# Substitutions in a minibinder against MhqR

The target is the HTH-type transcriptional regulator MhqR from Candidatus Symbiothrix dinenymphae.

Target sequence: MKNLPISLSIAMTMRAIEYAFRKSIHELSIDLPAESFGILMITYYQNDIIQQDIAGMVKKDKSAVLRQIDILEKRGLVQRMVDTCDRRKNFILITEDGKKFVNEVISKEKDLFDRLSQGVEAHEMVTFVKVLSLLKINAENI

Starting binder sequence: MAKYTSEEIAAGFLFGKRIAEFALEYAKENDDDDDGDSEYSKKVVSLASQMLKALEEGNVKKFLELMEKL

In silico complex, binder last:
């Protein structure tokens, strides 16, 4: 026996990356539940998103998604805007404070990615993505 | 219903976008020396381009669907 199994090496690598990222964003002063952050990022990238669209994307029941949006709104990170023509359409709009927070997280992630990718050439990253995709497909077909 | 956890969505926007950018950089560097790199590498580059286009257009649902294929 010569090396760690590939599955264990992948798990240990992902744990190290997750720890490094969590450590980096812990320096930010906003304490936001992880469950809410993905929803905030949806609103960051899509300005015309409605509550129903968000509920269709997140792996939680609709009431749980609504509670996460309530948390974001109470923290001033998003605001609801009802469509005057269709009251079932509740647009979820990121606020300036919400944009500022997301920009800070993106900045921390960019710095982390730059440091993690030291010594990795672009073609090596593409090959790595290919290998990961094949492993995932093969595992799903067992 | 919902396909992704909030954490998976966040990781897609942060790390998935960054990897897509890396793949496009690879495509710019490799015009002629492409012997063993295959249909799959070209597929990854095509997906990366589509992912970044989807974000530029504000189409988060499309971005997440493309990322799933990556």
């Amino acid at each position: 026996m010569k090396n760690l199994p590939i599955s264990l090496s992948i798990a240990m690598t992902m744990r190290a990356i997750e720890y490094a990222f969590r450590k980096s964003i812990h320096e930010l002063s906003i304490d936001l539940p992880a469950e809410s952050f993905g929803i905030l990022m949806i609103t960051y990238y899509q300005n015309d998103i409605i509550q129903q669209d968000i509920a269709g994307m997140v792996k939680k029941d609709k009431s749980a998604v609504l509670r996460q949006i309530d948390i974001l709104e109470k923290r001033g990170l998003v605001q609801r805007m009802v469509d005057t023509c269709d009251r079932r359409k509740n647009f979820i709009l990121i606020t300036e404070d919400g944009k500022k927070f997301v920009n800070e997280v993106i900045s921390k992630e960019k710095d982390l990615f730059d440091r993690l990718s030291q010594g990795v050439e672009a073609h090596e990253m593409v090959t790595f993505v290919k290998v990961l995709s094949l492993l995932k497909i093969n595992a799903e077909n067992i | 219903m919902a396909k992704y956890t909030s954490e998976e969505i966040a990781a897609g926007f942060l790390f998935g976008k960054r990897i897509a950018e890396f793949a496009l950089e690879y495509a710019k560097e490799n015009d002629d020396d492409d012997d063993g790199d295959s249909e799959y590498s070209k597929k990854v580059v095509s997906l990366a381009s589509q992912m970044l286009k989807a974000l530029e257009e504000g189409n988060v649902k499309k971005f997440l669907e493309l990322m799933e294929k990556l």

All structures and outcomes here are a model's predictions, plausible but not verified by measurement.

## F to M at position 15, R to L at 18, L to F at 70

Q: What do two substitutions in helix 1 and one at the binder's tail do?

A: The modelled interface deteriorates, so the starting design remains the baseline. Binder L18 touches the same target residues as R18 (E109, K110 and F113) but cannot form the salt bridge to E109. M15 trades target F21 for F113, and F70 adds a backbone hydrogen bond to target S133. The lost charge pair is a plausible cause, though it is not tested alone.

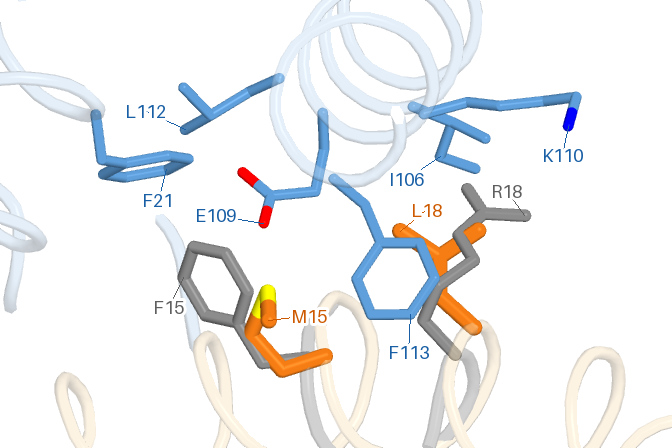
R to L at 18 and F to M at 15 near target F21, E109, K110 and F113, with old side chains gray, new ones orange and target residues blue. Only one of the repeated predictions is pictured each time, with dashes for its possible hydrogen bonds; the discussion ignores those that don't recur across predictions.

## Y to R at position 26, S to V at 38, L to F at 55

Q: How does this mutant of helices 1 and 2 fare?

A: It is far inferior by the score, and the model cannot place it reliably. In the baseline, binder Y26 lies against target A122, H123 and V126, L55 meets target Y45, and S38 makes no lasting contact. Arginine may suit Y26's largely nonpolar patch poorly, but any of the three could be responsible.

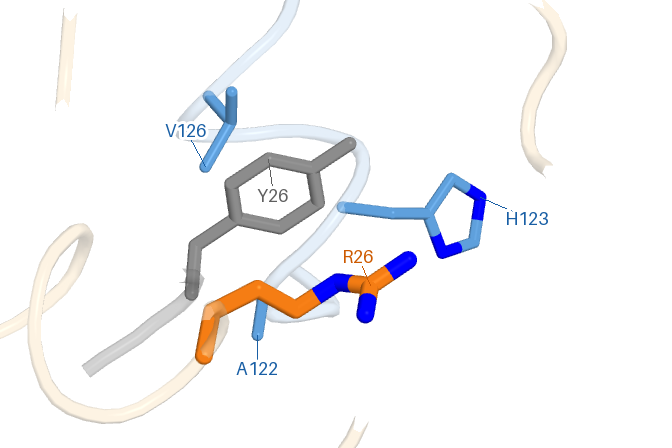
Y to R at 26, with target A122, H123 and V126.

## V to A at position 60

Q: What does a smaller side chain in helix 3 do?

A: The predicted effect is neutral, and valine stays. Binder A60 loses target I42 and M57 but keeps Y45 and the backbone hydrogen bond to Q46. New backbone hydrogen bonds, from binder G58 to target N47 and binder K61 to target Q46, may compensate.

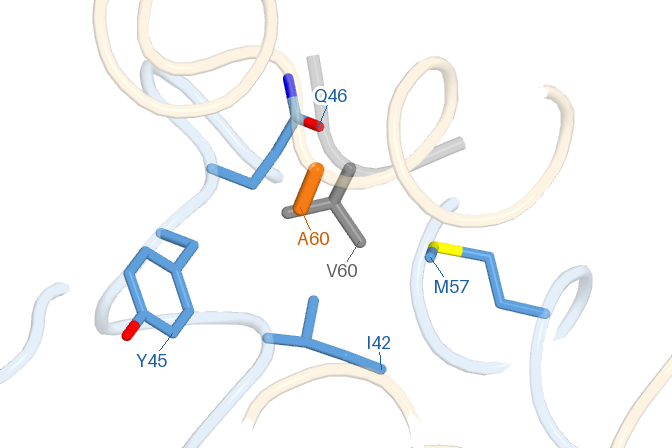
V to A at 60, with target I42, Y45, Q46 and M57.

## I to L at position 9, A to Y at 10, V to E at 60

Q: What follows from these substitutions in helices 1 and 3?

A: The modelled interface deteriorates sharply, leaving no trustworthy placement. In the baseline, binder I9 rests on target G38 and I42, and A10 on target F37. Tyrosine may crowd that spot, or E60 may put a charge against the nonpolar target I42 and M57; the effects cannot be separated.

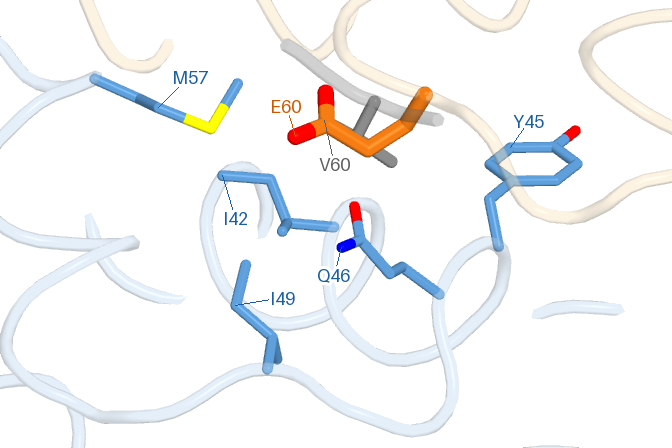
V to E at 60, with target I42, Y45, Q46 and M57.

## A to V at position 23, L to W at 55, K to L at 61

Q: How does a mutant with one substitution in each helix compare?

A: The predicted effect is strongly negative, and its position on the target is uncertain. In the baseline, binder A23 has no stable target contact, K61 only grazes target Q46 and M57, and L55 sits against target Y45. Both mutants with an aromatic ring at 55 fare badly, hinting at limited room, but each carries other substitutions.

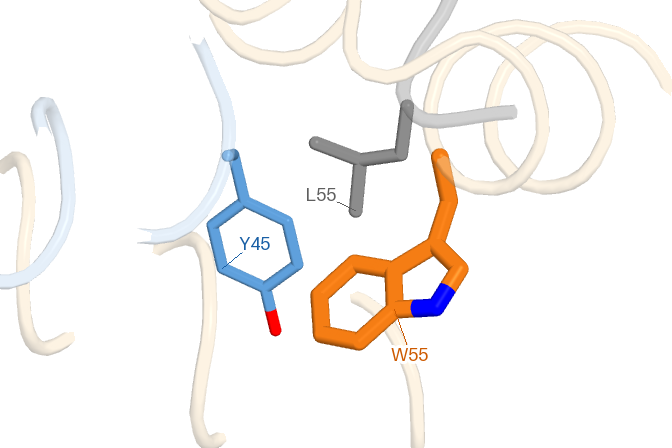
L to W at 55, with target Y45.

## A to E at position 2, K to D at 17, Y to F at 40

Q: What comes of adding two acids and removing a hydroxyl in helix 2?

A: The mutant is inferior by the score. Binder position 2 loses its faint contact with target G56 and M57, and 17 its faint contact with target Y45. F40 keeps target K130 and adds V129. Elsewhere, like charges approach (binder E7 and target E35, binder R18 and target K110), and their repulsion may contribute.

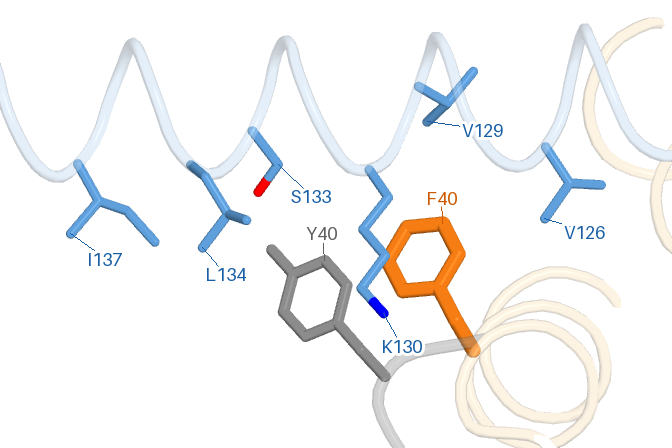
Y to F at 40, with target V126, V129, K130 and S133.

## L to A at position 64

Q: What happens when this helix 3 leucine shrinks?

A: The modelled interface deteriorates. Neither side chain touches the target consistently, and the small shifts elsewhere give no clear explanation. Binder L64 may help hold the binder's own helices together.

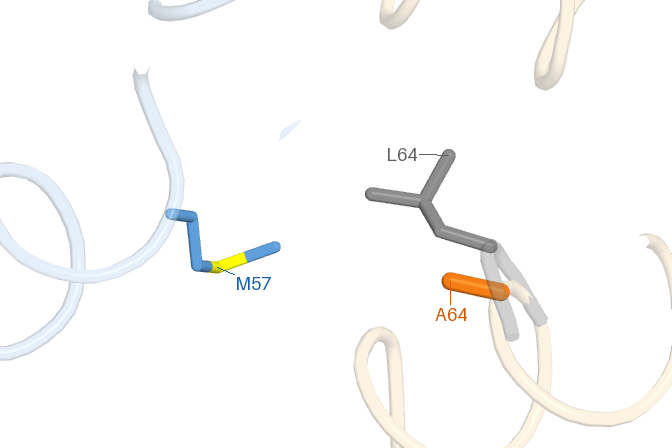
L to A at 64, with target M57.

## K to R at position 61

Q: What does exchanging one basic residue for another in helix 3 do?

A: The predicted effect is positive, and this mutant becomes the baseline. Binder K61 only brushes target Q46 and M57, whereas R61 hydrogen-bonds to the backbone of target G56. Arginine's longer reach and extra hydrogen-bond donors probably suit that carbonyl, outweighing binder V60's lost contact with target M57.

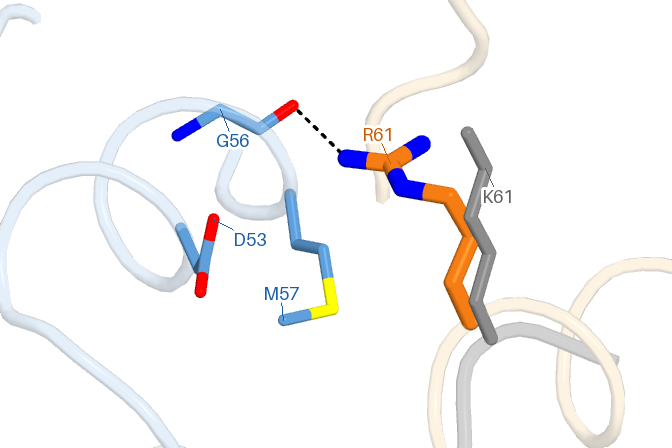
K to R at 61, with target D53, G56 and M57.

## Y to L at position 4, L to F at 14, R to Q at 18

Q: How do substitutions in the opening loop and helix 1 play out?

A: The mutant is inferior by the score. Binder L4 keeps the backbone hydrogen bonds to target M57 and K59. However, F14 loses target F21 and I106 from leucine's hydrophobic pocket, and Q18 retains only target F113, without the E109 salt bridge. Binder R61's bond to target G56 also goes, so several losses may share the blame.

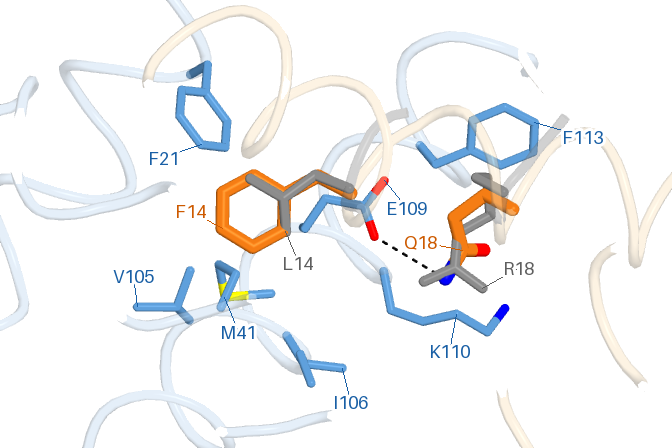
L to F at 14 and R to Q at 18, with target F21, M41, I106, E109 and F113.

## Y to F at position 4, A to P at 10, L to S at 70

Q: What do substitutions in both terminal loops and helix 1 bring?

A: The modelled interface deteriorates greatly. Binder F4 keeps its backbone bond to target K59 but not M57, and S70 loses the backbone bond to target S133. P10 touches target F37 and G38, while binder S6 loses hydrogen bonds to target A34 and E35. Proline lacks the backbone NH that helices rely on, so it may distort this turn.

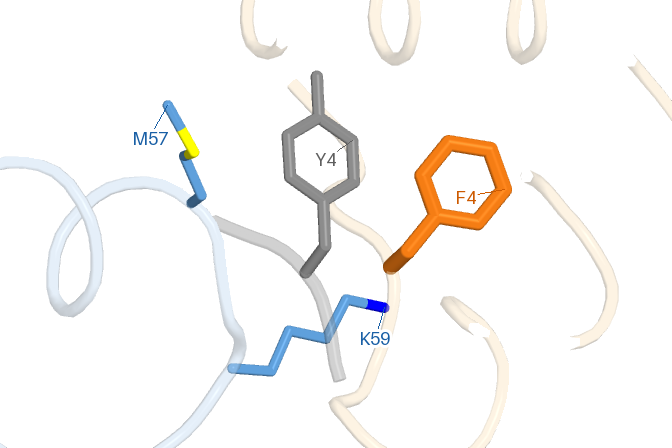
Y to F at 4, with target M57 and K59.

## I to L at position 19, D to G at 37, R to K at 61

Q: What happens when lysine returns alongside substitutions in helix 1 and the following loop?

A: The mutant is about level by the score, and the baseline stands. Binder K61 gives up the bond to target G56, L19 gains contact with target V129, and position 37 stays clear of the target. Since arginine beats lysine when tested alone, the other substitutions may offset its loss.

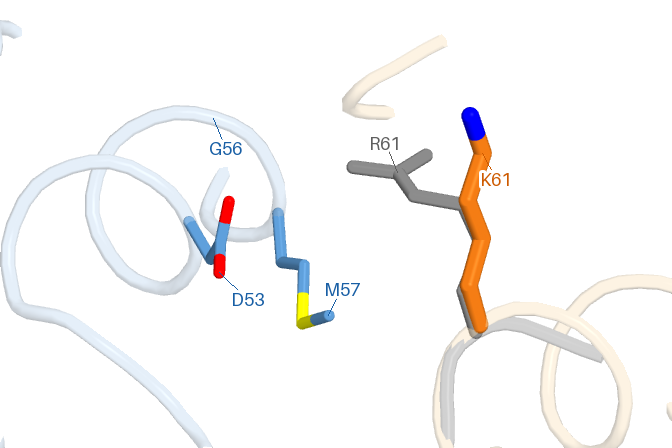
R to K at 61, with target D53, G56 and M57.

## A to E at position 10, F to L at 13, V to I at 44

Q: How does the binder respond to two substitutions in helix 1 and one in helix 2?

A: The modelled interface improves, and all three enter the baseline. Binder E10 keeps target F37 and adds a salt bridge to target R22. L13 covers target M41, I42 and Y45 as phenylalanine does, while position 44 stays off the interface. Binder S6 loses its bonds to target A34 and G38. The new charge pair is an appealing explanation, but no mutant isolates it.

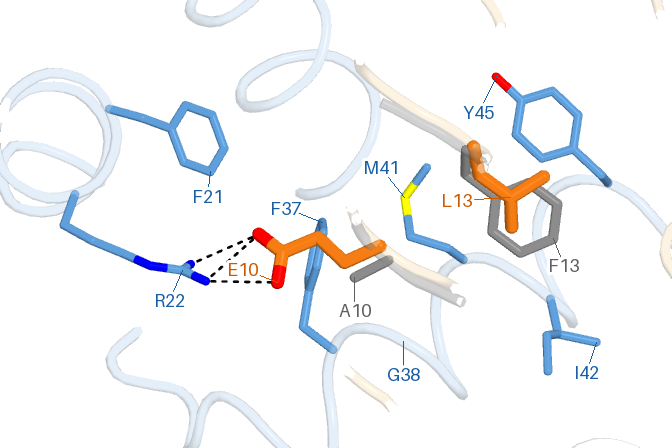
A to E at 10 and F to L at 13, with target R22, F37, M41, I42 and Y45.

## Y to M at position 4, Y to F at 26, V to A at 60

Q: What is the effect of replacing two tyrosines and shortening V60?

A: The predicted effect is negative. Binder M4 keeps its backbone bonds to target M57 and K59, and F26 keeps target A122, H123 and V126. The visible changes center on helix 3, where A60 trades target I42 for Y45 and Q46, and binder R61 loses its bond to target G56.

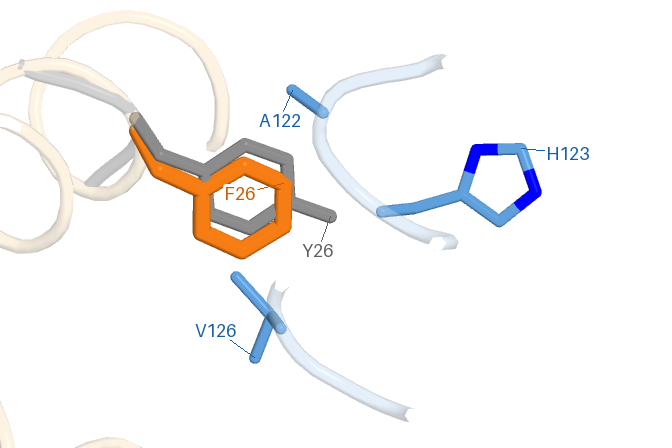
Y to F at 26, with target A122, H123 and V126.

## V to A at position 60, alone

Q: How does this substitution fare in the current baseline?

A: The mutant is inferior by the score, so this substitution could account for the previous result too. Binder A60 again loses target I42, while backbone bonds form to target Q46 and N47. A similar trade is neutral in the starting design, so valine's value seems to depend on the surrounding sequence.

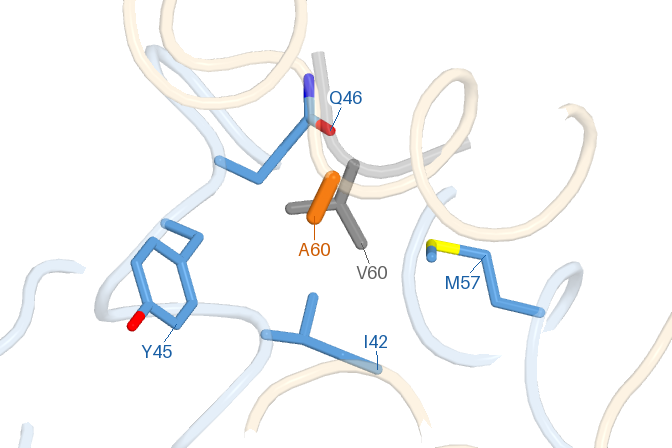
V to A at 60, with target I42, Y45, Q46 and M57.

## L to Y at position 13

Q: What does tyrosine do at this helix 1 site?

A: The predicted effect is strongly negative. Binder Y13 still touches target M41, I42 and Y45, and binder K17's lost contact with Y45 hardly explains so large a drop. Earlier baselines accommodate phenylalanine here, so the added hydroxyl may be the trouble, crowding a hydrophobic site or lacking a partner.

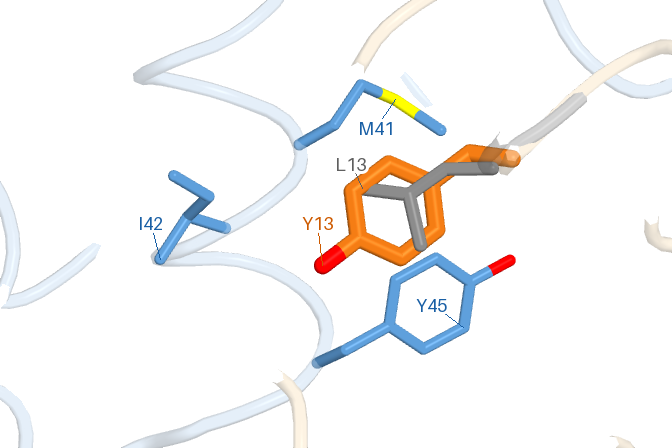
L to Y at 13, with target M41, I42 and Y45.

## S to K at position 6

Q: What does lysine do near the start of helix 1?

A: The modelled interface deteriorates. Binder S6 hydrogen-bonds to the backbone of target E35, whereas K6 merely lies against A34 and E35, forming no salt bridge. The salt bridge between binder D37 and target K130 also disappears. A short hydroxyl side chain seems better placed here than a long, charged one.

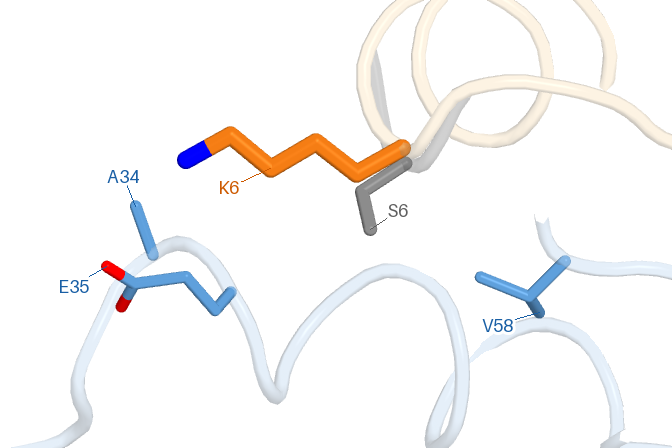
S to K at 6, with target A34, E35 and V58.

## F to K at position 22, L to Q at 24, E to K at 25

Q: What do three polar substitutions late in helix 1 do?

A: The mutant is inferior by the score. Binder K22 keeps target F113 and M125 but loses A122, which K25 now touches; position 24 stays away from the target. Lysine probably covers this nonpolar patch less well than a ring, although Q24 could also weaken the binder's fold.

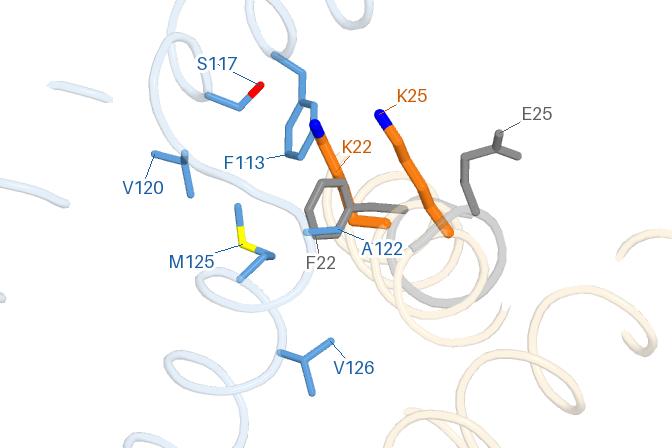
F to K at 22 and E to K at 25, with target F113, A122 and M125.

## What the predictions favor against MhqR

The best design is far superior to the start by the score, with a confidently modelled interface. It carries A to E at position 10, F to L at 13, V to I at 44 and K to R at 61.

Final binder sequence: MAKYTSEEIEAGLLFGKRIAEFALEYAKENDDDDDGDSEYSKKIVSLASQMLKALEEGNVRKFLELMEKL

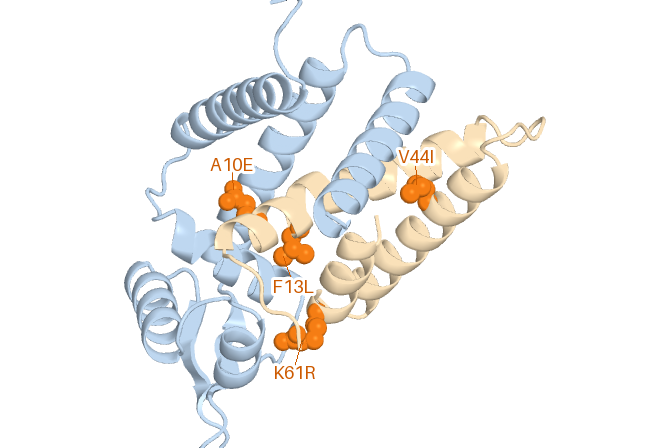
The whole final complex, with the target pale blue, the binder pale orange and side chains that differ from the start as orange spheres.

Binder helix 1 carries most of the interface. The predictions favor nonpolar side chains along it: I9 and L13 around target I42, L14 among target F21, M41, V105 and I106, and the rings of F22 and Y26 across target F113 to V126. Beside these, binder E10 pairs with target R22, and binder R18 with target E109. Most of these preferences come from combined substitutions and remain tentative.

Single substitutions give firmer support for serine at 6 and arginine at 61, both bonding to target backbone, for valine at 60 in the later baseline, and for leucine at 64, away from the target. Position 4 bonds through its backbone, so its side-chain needs are unclear.

The predictions argue against tyrosine at 13, lysine at 6 and alanine at 60 or 64. Less certainly, they disfavor proline or tyrosine at 10, neutral residues at 18, charges at 22, 26 or 60, and aromatic rings at 14 or 55.